Design review of a minibinder against a lactose/cellobiose-specific PTS IIA subunit

A phenylalanine projects from a helix at the heart of this site, with a second one a turn further along and acidic side chains nearby. The target is the lactose/cellobiose-specific IIA subunit of a phosphotransferase system (PTS) from Erysipelotrichaceae. All structures and binding effects described here are computed, and however plausible, none has been measured.

Target sequence: MDNKIVETSFDIIFNAGEARTECERGLKALEELDYETAENHLKTANEFIVKAHTKHTEILQSYIGEMEGQPFYMIFSHAQDTLMTINSEILIAKHLIKISKALYDKIK

Starting binder, 92 residues: SNALLDARIKKKIAKFDKSFKKRKKKYVKQFNKVRDLKRSGKASKAEIQREMDKLVAIYVSIESSYVPLMKEAQASGNPELAQELDAIMMQL

Predicted structure:
Amino acid sequence: MDNKIVETSFDIIFNAGEARTECERGLKALEELDYETAENHLKTANEFIVKAHTKHTEILQSYIGEMEGQPFYMIFSHAQDTLMTINSEILIAKHLIKISKALYDKIK
Amino acid sequence: SNALLDARIKKKIAKFDKSFKKRKKKYVKQFNKVRDLKRSGKASKAEIQREMDKLVAIYVSIESSYVPLMKEAQASGNPELAQELDAIMMQL
Repeated sequence: MDNKIVETSFDIIFNAGEARTECERGLKALEELDYETAENHLKTANEFIVKAHTKHTEILQSYIGEMEGQPFYMIFSHAQDTLMTINSEILIAKHLIKISKALYDKIK
Repeated sequence: SNALLDARIKKKIAKFDKSFKKRKKKYVKQFNKVRDLKRSGKASKAEIQREMDKLVAIYVSIESSYVPLMKEAQASGNPELAQELDAIMMQL
């Protein structure tokens, strides 16, 4: 077990978790039609996702190709699942903001 | 196909489960501590690293007992043993 892989996987999880928290705050602001606050939270969520993605790429380039069927899959697999899930959540949230703005503009 | 082997592995899984419950409580506490330190913006890099090292150590301890037992469960040819062990670890 390479403690550095485990540590970097936790770094992915922490940054993805912060991104999810910011995404949730953005969606809550959207429920109040506070588009500026919602967009600012999603911008911050994107910043955390970029950090998580950087750590994820670091592991892919350094370790997975050299370790066959190995135990580190568990924490890294969890980290990857978390990252990909929040990527999807942020994408949907951005579209929900756009849809809400378009509807609001049409209603006045 | 070996009932004695299956029983032996089930006993080891029960032992792992008991230890896991205790270590999971430590893991969750330490995970939240690291998260909260990072969020505060007030902790030094050295303090965050020390608490991260503790979190890694707890996780590695759990995984180091899990991996050889999962290999045993898989080698047994009884998929229920591996499924039972996986279900415990997935709580983490």

The two rings are target Phe10 and Phe14, and the binder's first two helices cover them. Its second and third helices also reach the target loop around Met74. Every mutation is in the binder, and each mutant is compared with the working design, the best so far.

The first mutant combines Arg35Thr, Tyr59His and Glu63Ile. Arg35 rests on target Phe14 and Glu63 on target Met1, while Tyr59 contacts target Val6, Phe10 and Ile75 and hydrogen bonds to the Ile75 backbone. Predicted affinity decreases sharply, and no reliable bound arrangement emerges. Losing the well-connected tyrosine is a likely cause, though the three effects cannot be separated.

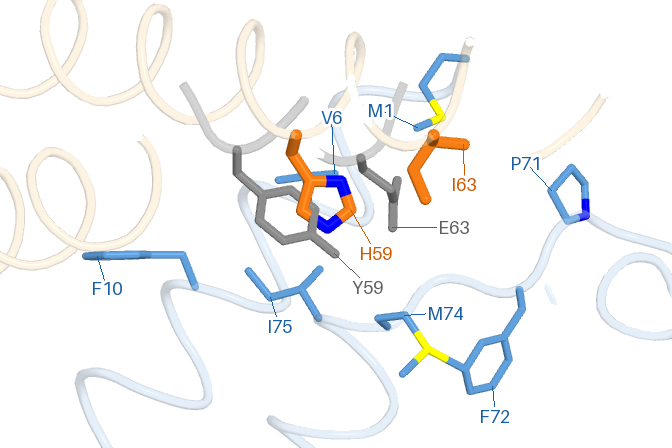
Tyr59His and Glu63Ile, with old side chains gray, new ones orange and target residues, including Met1, Phe10 and Ile75, blue. Here and below, any dashes link polar atoms that lie close in one sampled model; some don't hold up in repeat predictions, and the text doesn't count them.

Lys24Tyr replaces a first-helix lysine that has no lasting target contact. It is predicted to be harmless but brings no gain, so it is dropped. The tyrosine does not engage the target either.

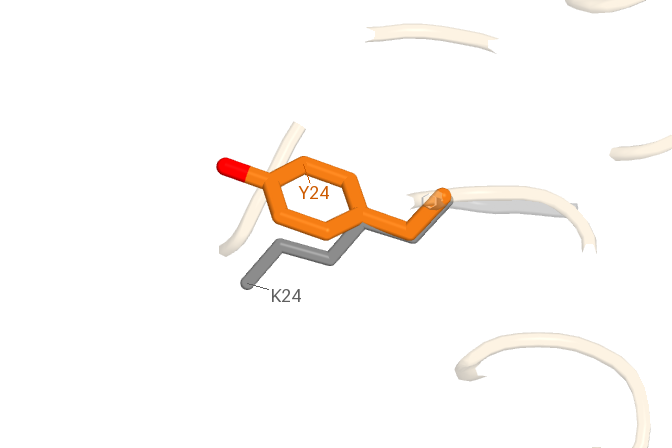
Lys24Tyr, with no target residue close enough to draw.

Phe31His alters a first-helix ring that lies against target Phe10, Ile13 and Phe14. The mutant is predicted to bind worse. Histidine still meets both phenylalanines but loses Ile13, and its smaller, more polar ring probably suits this hydrophobic patch less well.

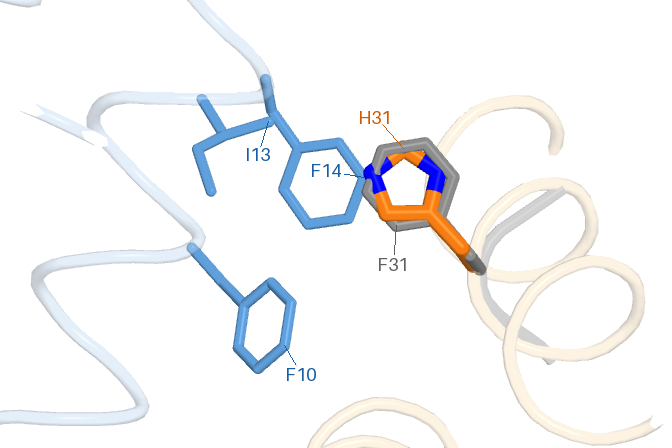
Phe31His beside target Phe10, Ile13 and Phe14.

Met90Gly removes a third-helix side chain that makes no consistent contact with the target. Predicted affinity increases, and this becomes the working design. Glycine makes no contact either, so the interface offers no explanation.

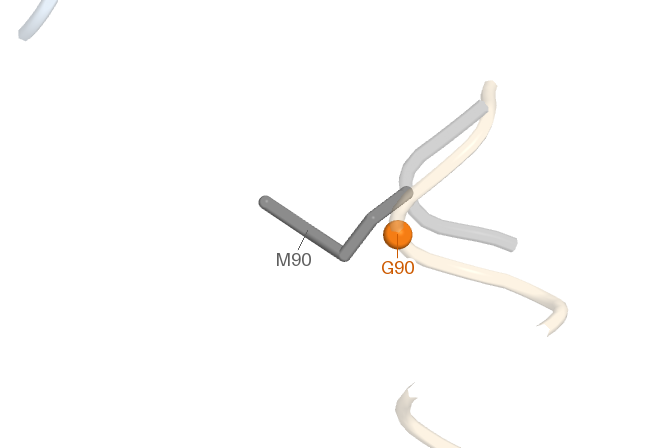
Met90Gly, with no target residue in range.

Asp17Glu, Lys45Glu and Val60Gln come next. Of the old residues only Val60, on the second helix, touches the target, at Met1. The combination is predicted to be harmful. Gln60 hydrogen bonds to target Asn3, but both it and binder Glu63 are off Met1. The new bond may not repay that lost packing, though the other mutations could contribute.

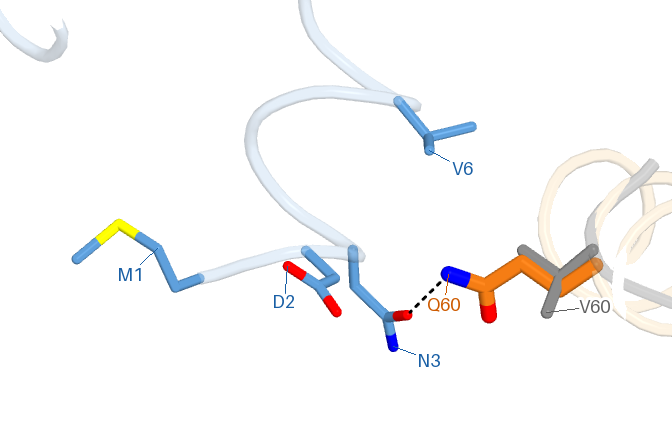
Val60Gln near target Met1, Asn3 and Val6.

Another mutant joins Val34Ala, Tyr59Arg and Val60Met. Val34 sits against target Phe14, Val60 against target Met1, and Tyr59 spans target Val6, Phe10 and Ile75. It is predicted to bind far worse and cannot be placed on the target with confidence. Flexible, charged arginine is probably a poor substitute for the aromatic ring, but again position 59 does not change alone.

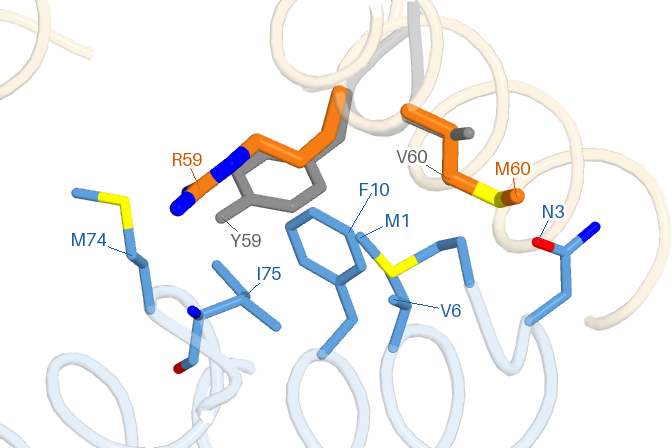
Tyr59Arg and Val60Met, laid onto the earlier design's pose, near target Met1, Val6, Phe10 and Ile75.

Arg35His and Val60Asn change residues that lean on target Phe14 and Met1, respectively. Predicted affinity decreases. His35 keeps Phe14 and adds packing and a hydrogen bond with target Glu18, while Asn60 trades Met1 for a hydrogen bond to target Asn3. Binder Leu55 also loses Phe14. The added polar contacts seem not to make up for the nonpolar ones lost.

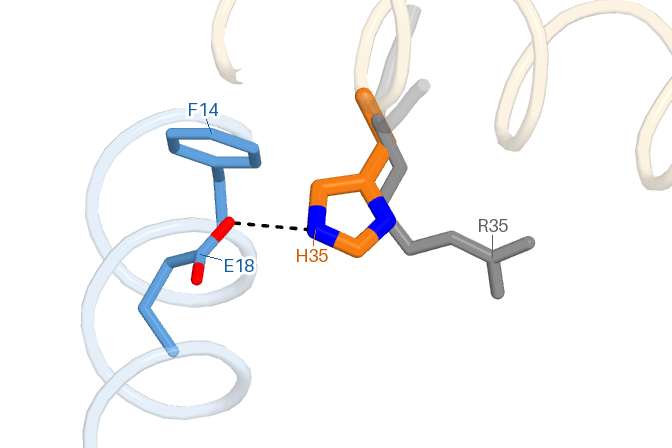
Arg35His beside target Phe14 and Glu18.

Asp36Arg and Asp86Gln replace acids on the first and third helices, neither in steady contact with the target. Predicted affinity is essentially unchanged, and neither is kept. The new side chains also stay off the target, so extra positive charge here appears to offer little.

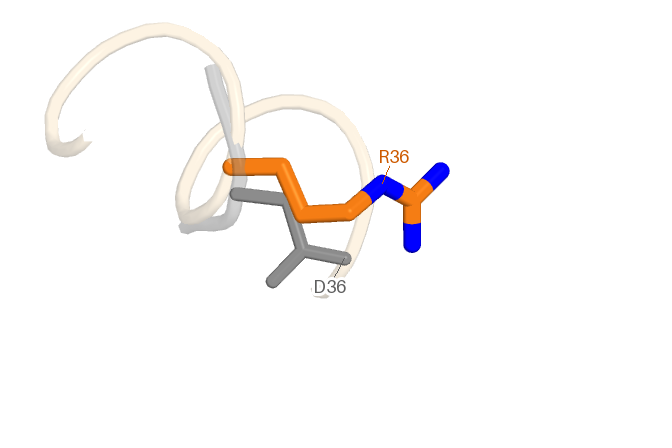
Asp36Arg, with no target residue near enough to show.

Val60Gln now appears alone, replacing the valine that touches target Met1. It is predicted to be harmful, even though glutamine retains Met1 and adds a hydrogen bond to target Asn3. Lost contact therefore cannot be the whole explanation at this position. A compact nonpolar side chain may fit better than an amide that must shed water to bind.

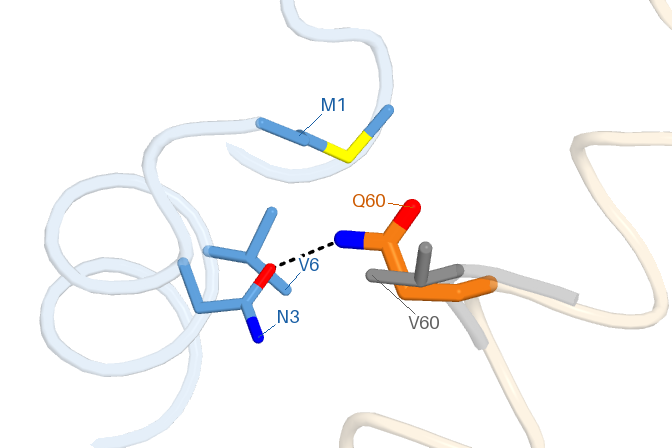
Val60Gln with target Met1, Asn3 and Val6.

Lys38Leu, Ile48Val and Asp86Glu arrive together. In the working design, Lys38 lies on target Phe14 and forms a salt bridge with target Asp11, while the other two have no regular target partner. The mutant is predicted to bind better, and all three mutations are carried forward. Leu38 keeps Phe14 without the salt bridge, and Val48 and Glu86 add no contacts. Leucine may suit the ring, but no single mutation can take the credit.

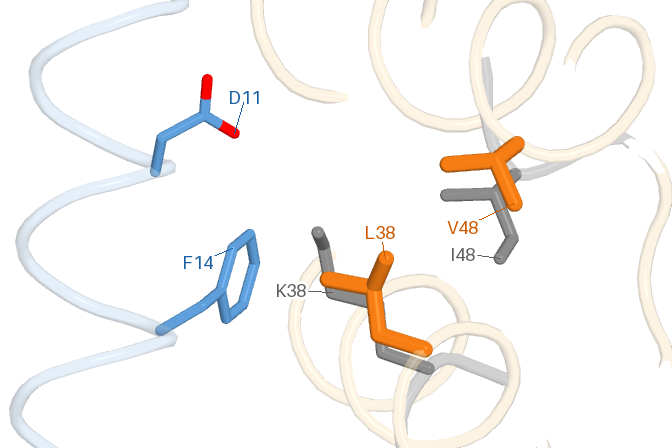
Lys38Leu and Ile48Val with target Asp11 and Phe14.

Leu38Arg and Val67Ala change that leucine on target Phe14 and a second-helix valine outside the interface. Predicted affinity increases, and both enter the working design. Arg38 holds Phe14 and restores the salt bridge to target Asp11, although binder Val56 slips off target Phe10. Arginine plausibly serves both ring and acid, but Ala67 may also contribute.

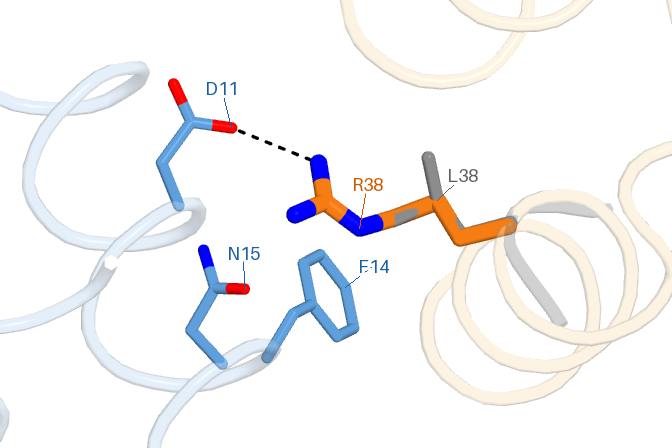
Leu38Arg beside target Asp11, Phe14 and Asn15.

The next mutant carries Arg38Lys, Val60Gln and Glu63Asn. Arg38 engages target Asp11 and Phe14, and the other two touch target Met1. This set is predicted to bind worse. Lys38 keeps both partners, but Gln60 turns to hydrogen bond with target Asn3 and Asn63 only grazes target Phe72. Binder Val56 and Glu86 gain contacts with target Phe10 and Met74, respectively, while binder Arg39 loses its hydrogen bond to target Thr21. Given its effect alone, Val60Gln probably explains part of the decline.

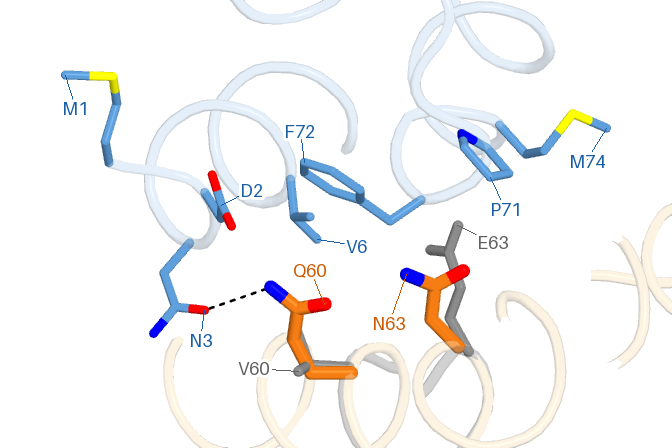
Val60Gln and Glu63Asn near target Met1, Asn3 and Phe72.

Met89Pro changes the third-helix residue resting on target Met74. Predicted affinity decreases. Proline still touches Met74, and binder Val56 regains target Phe10, so the contacts do not account for the result. Proline may distort the end of the helix or cover Met74 less well.

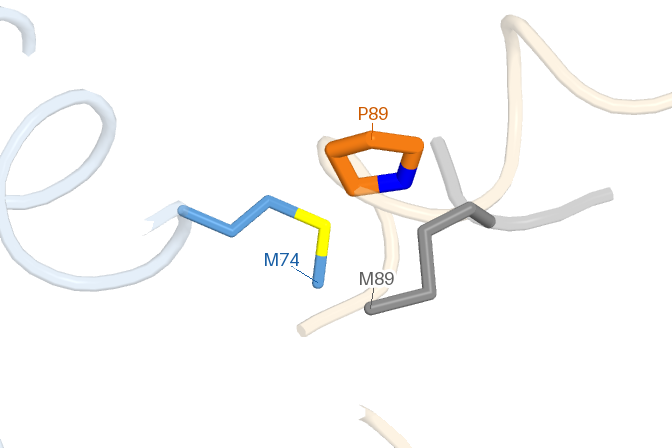
Met89Pro beside target Met74, with the old binder laid onto the new pose.

Arg35Leu and Met89Ala replace side chains on target Phe14 and Met74, respectively. The pair is predicted to be very harmful. Leu35 stays on Phe14, but Ala89 no longer holds Met74. Binder Arg39 also gives up its packing and salt bridge with target Glu18, which pairs with binder Arg38 instead. Both the lost loop contact and this rearrangement may matter.

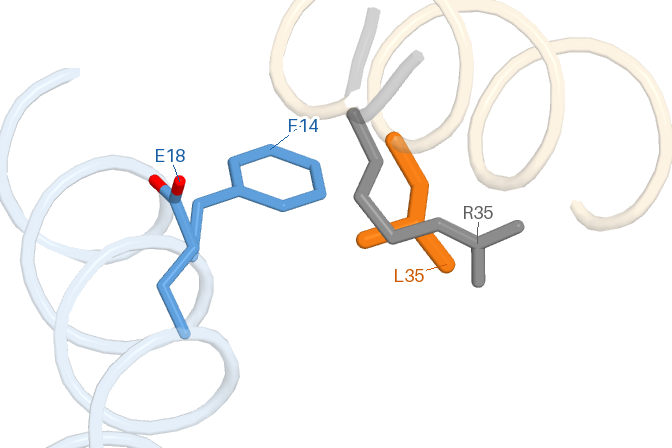
Arg35Leu near target Phe14 and Glu18.

Arg35Ser, on its own, shortens the same arginine over target Phe14. It is predicted to be harmless, and the working design stays as it is. Serine still touches the ring. Binder Arg39 exchanges its salt bridge with target Glu18 for a hydrogen bond to the backbone of target Gly17, and binder Val56 regains target Phe10. Arginine thus seems dispensable at position 35, which points suspicion at the mutations that accompany its other replacements.

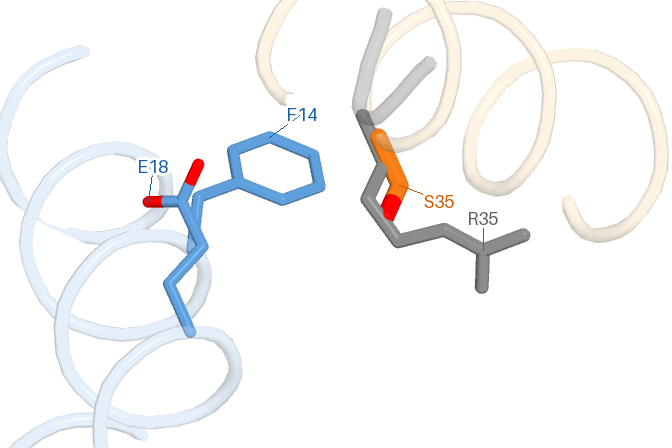
Arg35Ser with target Phe14 and Glu18.

Tyr27Asp replaces a first-helix ring lying against target Phe10. The mutant is predicted to bind worse. Aspartate scarcely reaches Phe10, and a short, charged group is probably poor cover for an aromatic surface.

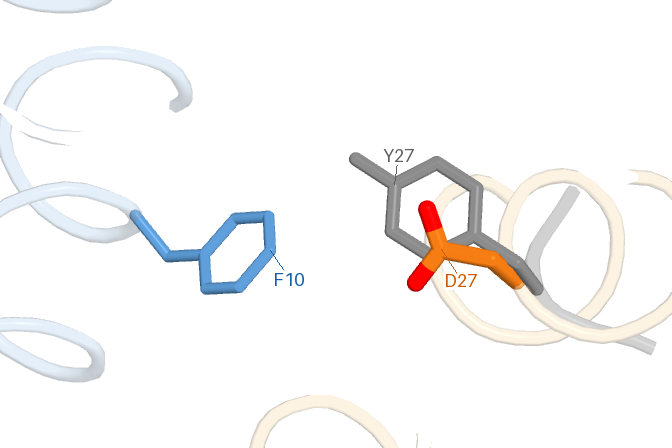
Tyr27Asp beside target Phe10.

The best design overall carries Lys38Arg, Ile48Val, Val67Ala, Asp86Glu and Met90Gly. It is predicted to bind far better than the start, with a confidently modelled interface. Of the changed residues only Arg38 consistently touches the target, so direct contacts leave part of the gain unexplained.

Final binder: SNALLDARIKKKIAKFDKSFKKRKKKYVKQFNKVRDLRRSGKASKAEVQREMDKLVAIYVSIESSYAPLMKEAQASGNPELAQELEAIMGQL

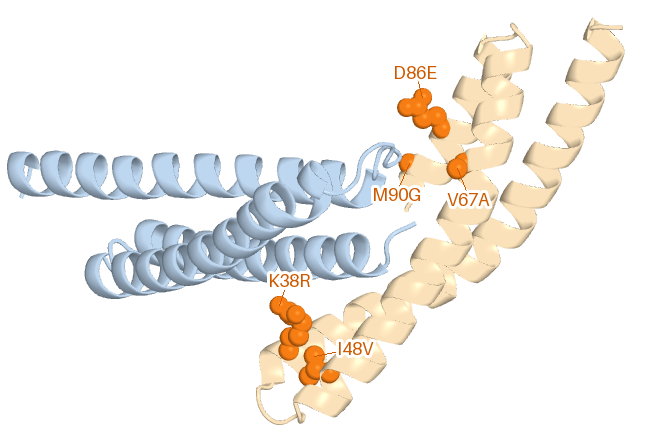
The final complex, with the target pale blue, the binder pale orange and side chains that differ from the start as orange spheres.

The predictions favor a binder that covers target Phe10 and Phe14 with aromatic and nonpolar side chains. Single mutations support binder Tyr27 and Phe31, while Val34, Met52 and Leu55 complete the modelled patch. Binder Tyr59, which links this patch to the target loop, looks important too, although that evidence comes only from combined mutations. At the edges, the predictions favor valine at binder position 60 against target Met1 and methionine at 89 against target Met74.

Beside the rings, the favored design pairs binder Arg38 and Arg39 with target Asp11 and Glu18, while position 35 tolerates serine. The predictions argue against smaller polar residues at binder positions 27 and 31, amides at 60, proline at 89 and, less certainly, alanine at 89 or histidine or arginine at 59. At this site they generally favor keeping nonpolar packing over trading it for a hydrogen bond.